# Side-chain choices in a minibinder against YjbR

The target was the YjbR protein from Actinomycetes.

Target sequence: MITADDVRRVAMALPRTEEKIVRDRVTFRVGRIVYIGISPDETSMGFAFPKEERPALIAAEPEKFHMPRPSDERYNWVRVWLGAIDETEMRELVEDAWRMVVPKRLHSLPGRHATP

Starting binder: MSREERVRVALAFADAVHRRVPESADFAYLRRELYKGGEAYLRGEISKREFLEYVDDVKLYVEELDEKGKVKVEENEELKRLYAKFLKLLQ

In silico complex, binder last:
């Protein structure tokens, strides 16, 4: 099962990422834009994702993906059950969410965990 | 440049971007944060460096919006003029 520490390891390797804990939620962000947020019980992960594509994602895999809270629906945001994904998919979701919130010039920079 | 001028320059650009991309909730949030940071800076509650972090957040996100074609800064004379002044805030 994917843990908050697994997510942290991937996110903290991405350029400009900072961790912040907000009311027991672990979040990862670039500046003030959050692109990953873990629920307080650590069962669900919110991630940046085009809101126009969100209904299709959920319809395709409703056992994995679910709607954010009503207050978050106006944002490019969707949630996944951490128990429904593996490390490969978690990594793809985290990296794609990060790419969504930063310009392309950052996408190819060596990560903090990248081999020299 | 005075504190008032820095805040005015920063907000003028952010307002112009928001008028063109009102549907971007993330940008609207960054603009609101820039307003809050500007007020704190004018009151002396935060440093110039701290205020410029708000400015840099806006800059980074506008680059992303531009790349996605959501706003085309170079194709709009008002945005070009305001952005040139905005960038001088960061040096």
């Amino acid at each position: 099962m994917i843990t908050a520490d697994d997510v942290r390891r991937v996110a903290m390797a991405l350029p400009r990422t900072e961790e912040k804990i907000v009311r027991d939620r672990v979040t990862f962000r670039v500046g003030r834009i959050v692109y990953i947020g873990i629920s307080p019980d650590e069962t669900s992960m919110g991630f940046a994702f085009p809101k126009e594509e969100r209904p299709a994602l959920i319809a395709a895999e409703p056992e994995k993906f679910h709607m954010p809270r009503p207050s978050d629906e106006r944002y490019n945001w969707v949630r996944v059950w951490l128990g429904a994904i593996d490390e490969t998919e978690m990594r793809e979701l985290v990296e794609d969410a990060w790419r969504m919130v930063v310009p392309k010039r950052l996408h190819s920079l060596p990560g903090r965990h990248a081999t020299p | 440049m005075s504190r008032e001028e820095r805040v005015r320059v920063a907000l003028a650009f952010a307002d112009a971007v928001h008028r063109r991309v009102p549907e971007s909730a993330d940008f609207a949030y960054l603009r609101r944060e820039l307003y809050k940071g500007g007020e704190a800076y004018l009151r002396g509650e935060i440093s110039k460096r701290e205020f410029l972090e708000y400015v840099d957040d806006v800059k980074l996100y506008v680059e992303e919006l531009d790349e996605k074609g959501k706003v085309k800064v170079e194709e709009n004379e008002e945005l070009k003029r305001l952005y040139a002044k905005f960038l001088k805030l960061l040096q």

All structures and outcomes here were predicted by computation, and none was measured in an assay.

## The binder's third helix at target R16 and R32

The first step was D56T, at a binder aspartate that formed a salt bridge with target R16. The variant ranked far lower than the start and could not be placed reliably on the target. Threonine is neutral, so losing the charge pair was the likely cause.

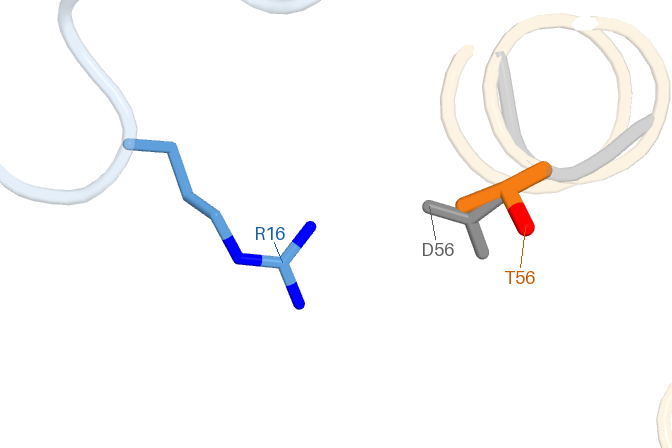
D56T overlaid on the earlier pose near target R16, with the old side chain gray, the new one orange and the target blue. Only one of the repeated predictions is pictured each time, with dashes for its possible hydrogen bonds; only those that persist from model to model count as bonds in the text.

D57W replaced the neighboring aspartate, which lay against target G31 and formed a salt bridge with target R32. The predicted effect was strongly negative, with no dependable binding pose. Tryptophan both removed the charge and added a bulky ring, and either could have been responsible.

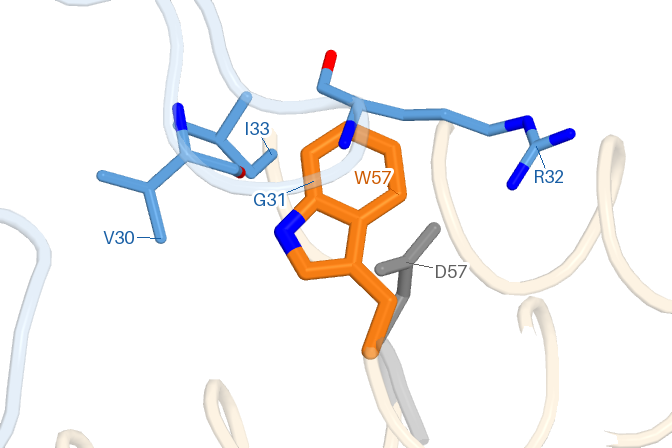
D57W overlaid on the earlier pose, with target V30, G31, R32 and I33.

Y54H changed a tyrosine that rested against target R32 and hydrogen-bonded to it. This ranked far below the start, and the placement of the binder became uncertain. Histidine can form hydrogen bonds, but it may have been too short to stand in for the tyrosine hydroxyl.

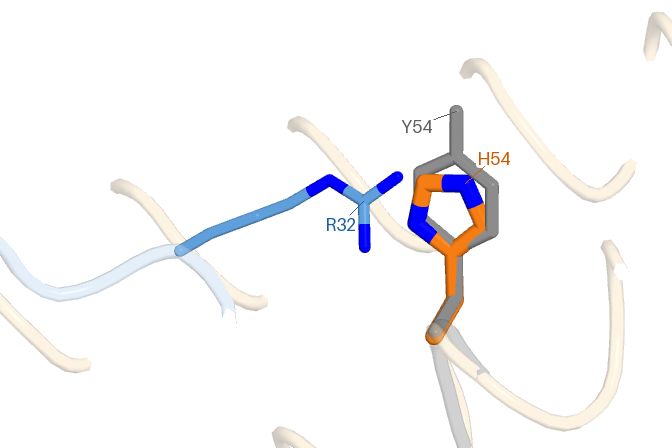
Y54H overlaid on the earlier pose beside target R32.

## Along target P103, K104 and R105

Binder E67 touched target P103 and K104 and hydrogen-bonded to the K104 backbone. The mutation E67Q had a large negative predicted effect and left no trustworthy pose. Glutamine is nearly the same size as glutamate, which suggested that the charge mattered beside this basic stretch of the target.

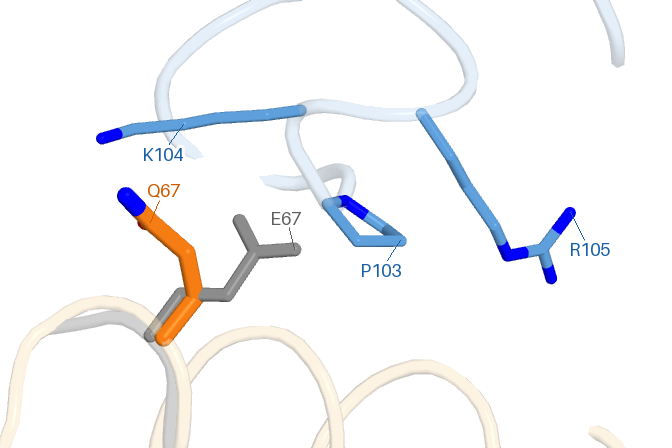
E67Q overlaid on the earlier pose, with target P103, K104 and R105.

E63R reversed the charge of a glutamate that leaned on target P103 and formed a salt bridge with R105. It ranked far lower than the start, with no reliable complex to inspect. Two arginines facing each other would probably have turned an attraction into a repulsion.

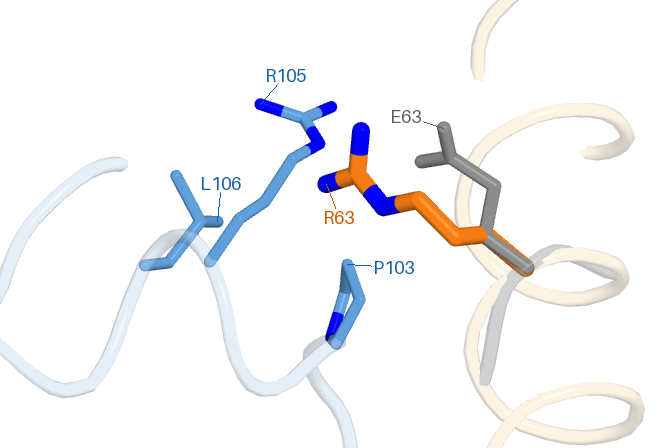
E63R overlaid on the earlier pose, with target P103, R105 and L106.

E63N put a short, neutral amide in place of that same partner of target R105. The predicted effect was negative. The binder adopted a different pose, in which N63 only grazed target R32 and I33, perhaps because the salt bridge had helped hold the original arrangement.

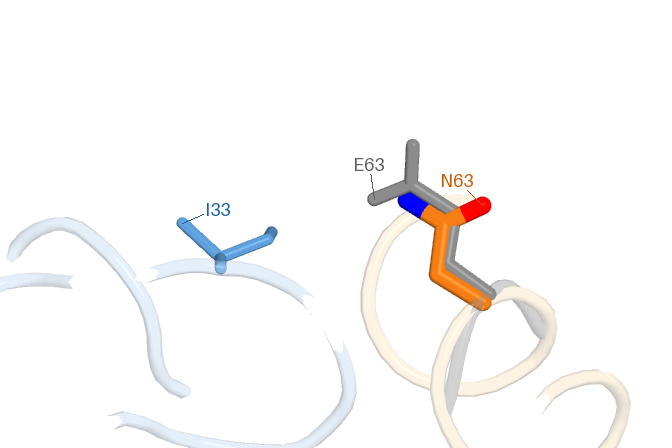
E63N near target I33, with the old binder overlaid on the variant's pose.

E63D kept the charge that had paired with target R105 but shortened the side chain by one carbon. It ranked far below the start and gave no convincing pose. Charge alone seemed insufficient here, as the carboxylate probably also needed glutamate's reach.

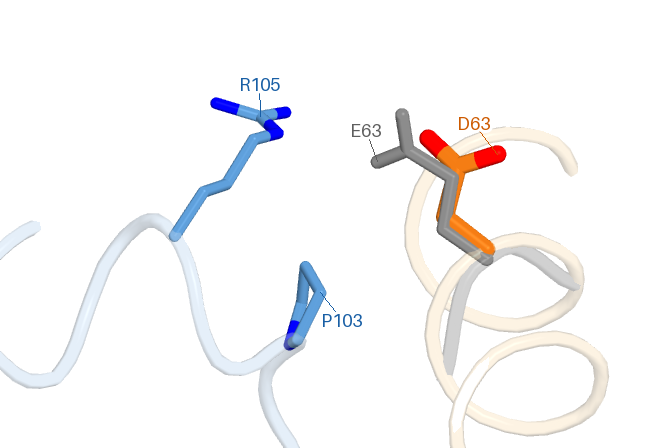
E63D overlaid on the earlier pose, with target P103 and R105.

E63Q kept the length of the side chain lying against target P103 and R105 but removed its charge. The predicted effect was strongly negative, and the binding mode was unresolved. Together, the substitutions suggested that position 63 needed both length and charge, though they did not explain why asparagine lost less than the others.

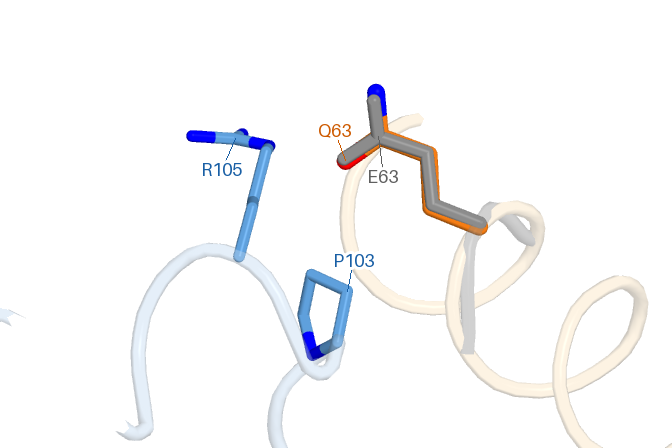
E63Q overlaid on the earlier pose, with target P103 and R105.

E67W placed a large aromatic ring where glutamate had met target P103 and K104. It ranked about level with the start and was not kept. The binder sat differently, with W67 against target R29, G31 and R32 and hydrogen-bonded to the G31 backbone. The tie therefore said little about whether tryptophan suited the original site.

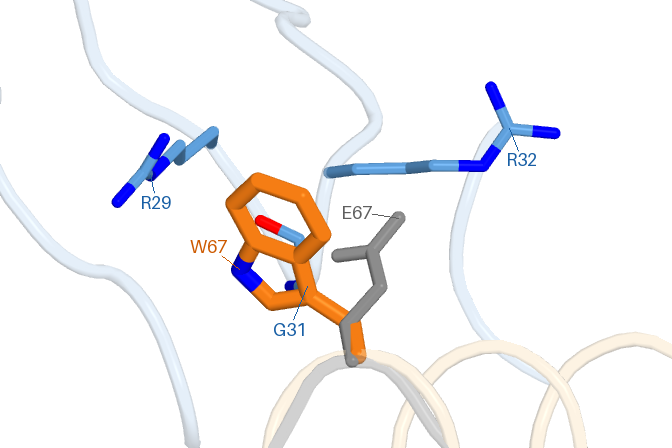
E67W with target R29, G31 and R32, the old binder overlaid on the variant's pose.

E67D shortened the same glutamate beside target P103 and K104 while preserving its charge. It ranked higher than the start and became the best design so far. D67 touched both residues and retained the hydrogen bond to the K104 backbone, so the contacts alone did not explain the gain. Possibly the shorter side chain gave up less flexibility to make that bond.

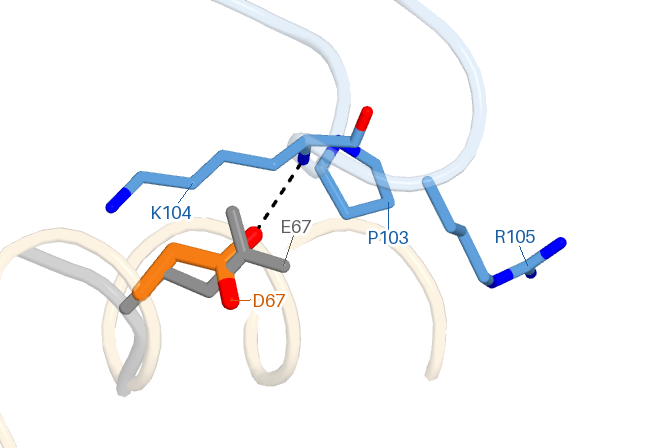
E67D with target P103, K104 and R105.

## Target I33 and the stretch from M100 to K104

With D67 in place, the next step was D26E in the binder's second helix, where the aspartate touched target I33. The predicted effect was positive, and the mutation was carried forward. E26 still met I33 but also reached target Y75 and N76, hydrogen-bonding to both the backbone and side chain of N76. The extra carbon probably brought that loop within range. Elsewhere, binder D57 gained packing against target R32.

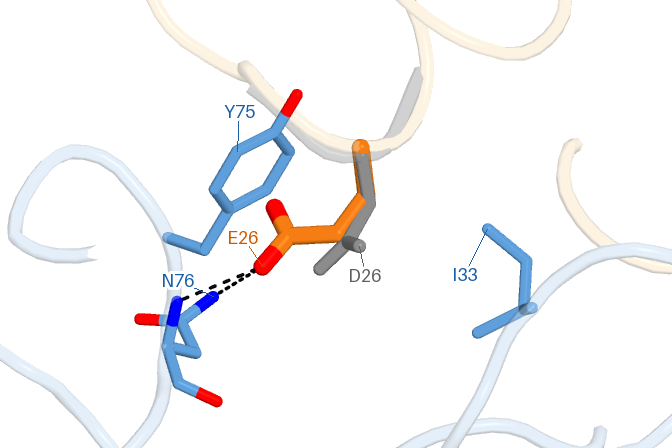
D26E with target I33, Y75 and N76.

D67N neutralized the aspartate that contacted target P103 and K104 and bonded to the K104 backbone. It ranked far lower than the best design so far, and no pose could be trusted. As with glutamine earlier, an amide appeared to be a poor substitute for a carboxylate, which is generally the stronger hydrogen-bond acceptor.

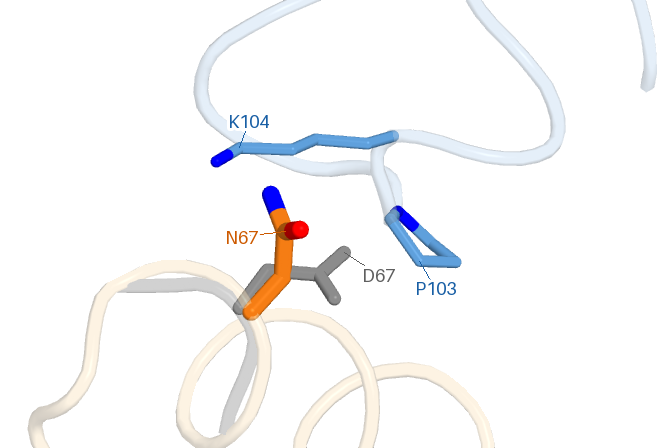
D67N overlaid on the earlier pose, with target P103 and K104.

E64V replaced a third-helix glutamate lying across target M100, V101, V102 and P103. This ranked higher, so V64 joined E26 and D67 in the best design so far. Valine touched V101, V102 and P103 but not M100, while binder Y61 lost contact with target I33 and binder D67 with target P103. A hydrophobic side chain probably suited this nonpolar patch because it avoided the cost of stripping water from a charge.

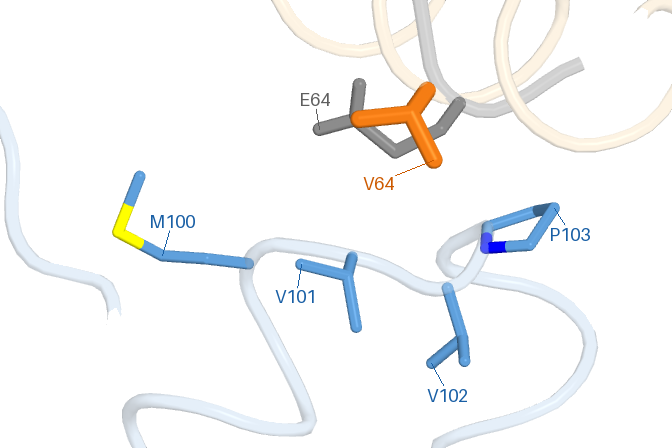
E64V with target M100, V101, V102 and P103.

## Around target R32, I33 and P103

L30E introduced an acid where a second-helix leucine rested on target I33. Compared with the best design so far, the predicted effect was negative. E30 still touched I33, so the likely problem was chemical: a charged group had replaced a hydrophobic partner for the isoleucine.

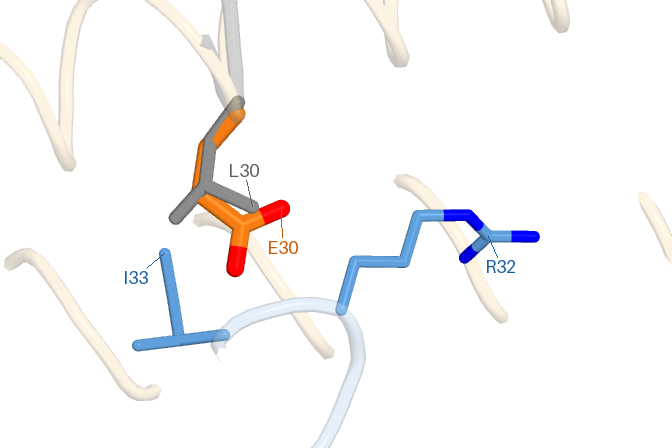
L30E with target R32 and I33.

L60V trimmed a third-helix leucine that sat against target P103. The ranking was essentially unchanged, and leucine stayed. Valine maintained the proline contact, suggesting that either aliphatic side chain could serve there.

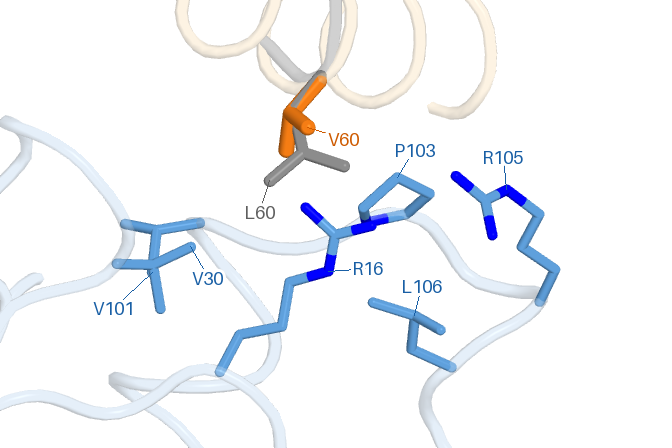
L60V with target R16, V30, V101, P103, R105 and L106.

E53S changed a third-helix glutamate that only brushed target R32. The predicted effect was about neutral, and the mutation was not kept. S53 hydrogen-bonded to that arginine through both its backbone and side chain, and binder D57 gained a bond to the arginine's backbone. However, target R32 lost its salt bridge with binder E33 and its hydrogen bond with binder Y54, so the gains and losses may have canceled.

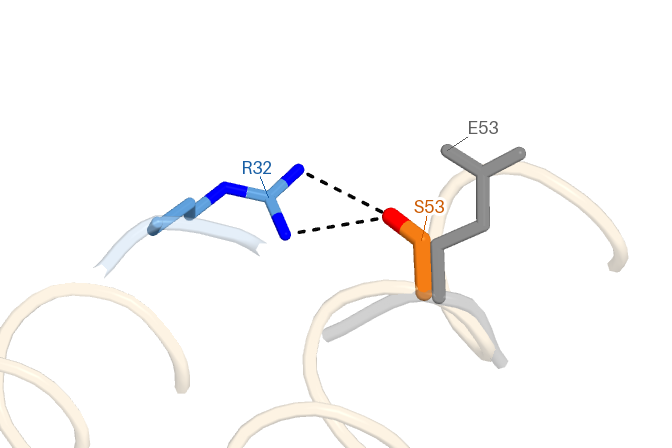
E53S beside target R32.

L30N swapped the leucine on target I33 for a small polar amide. It ranked lower than the best design so far. N30 made only glancing contact with target R32 and I33, and although binder Y61 regained its contact with I33, binder Y54 lost its hydrogen bond to target R32. Like the glutamate variant, this pointed to a need for nonpolar packing at position 30.

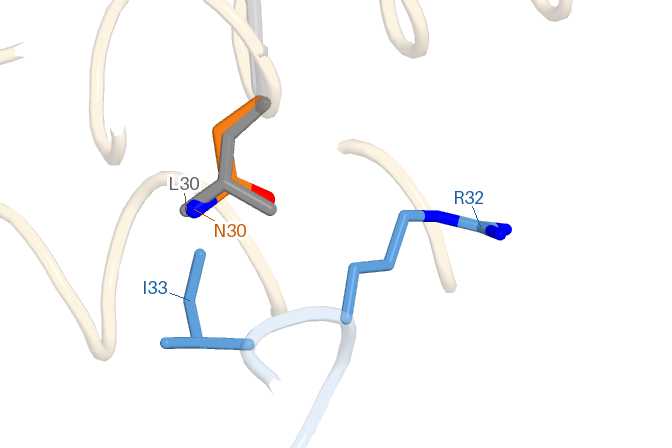
L30N with target R32 and I33.

E53Q removed the charge from the glutamate at the fringe of target R32. The ranking hardly moved, and E53 was retained. Glutamine also made little contact with the arginine, which probably explained why charge mattered so little here.

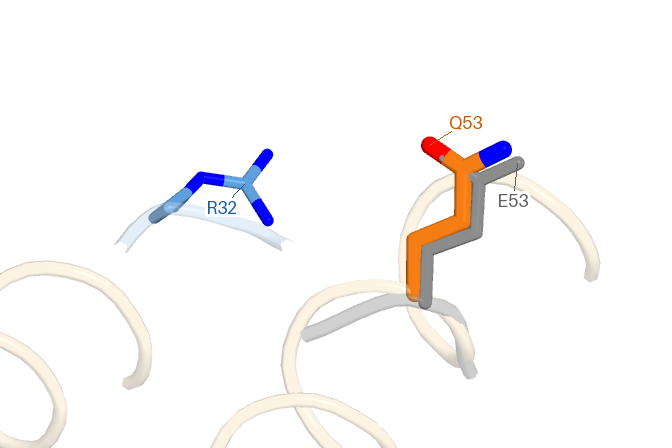
E53Q beside target R32.

## The interface as a whole

The best design overall was D26E/E64V/E67D. It ranked far higher than the start, and its interface was predicted with confidence.

Final binder: MSREERVRVALAFADAVHRRVPESAEFAYLRRELYKGGEAYLRGEISKREFLEYVDDVKLYVEVLDDKGKVKVEENEELKRLYAKFLKLLQ

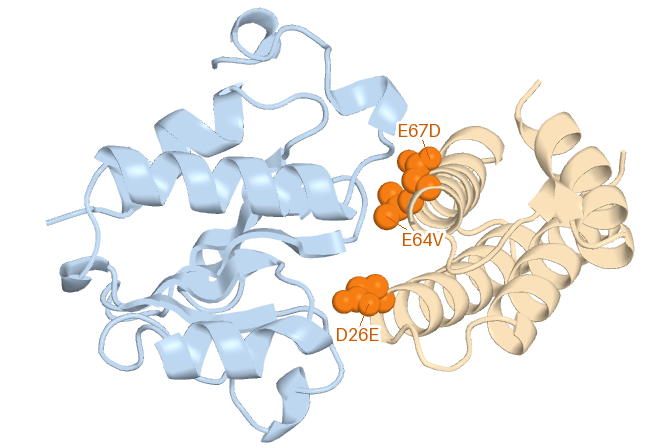
The whole final complex, with the target pale blue, the binder pale orange and the side chains that differ from the start as orange spheres.

The predictions favored a binder that met the target's basic residues with well-placed acids: D56 at target R16, D57 at target R32, E63 at target R105 and D67 at the backbone of target K104. The preferred length depended on the site. Glutamate ranked above aspartate at position 63 and at position 26, where it reached target Y75 and N76, whereas aspartate ranked higher at 67. Tyrosine was preferred to histidine at binder position 54, beside target R32.

Against the target's nonpolar surfaces, the predictions favored aliphatic side chains: leucine at binder position 30 for target I33, valine at 64 for target V101 to P103, and either leucine or valine at 60 for target P103. Binder position 53 tolerated glutamate, glutamine and serine about equally.

The changes predicted to weaken binding were replacing the acids at 56, 57 or 63, using an amide at 67, shortening Y54 to histidine, and putting a polar residue at 30 or an acid at 64. Additional contacts did not reliably raise a design's rank, and matching each side chain's charge, reach and polarity to its patch of the target appeared to matter more.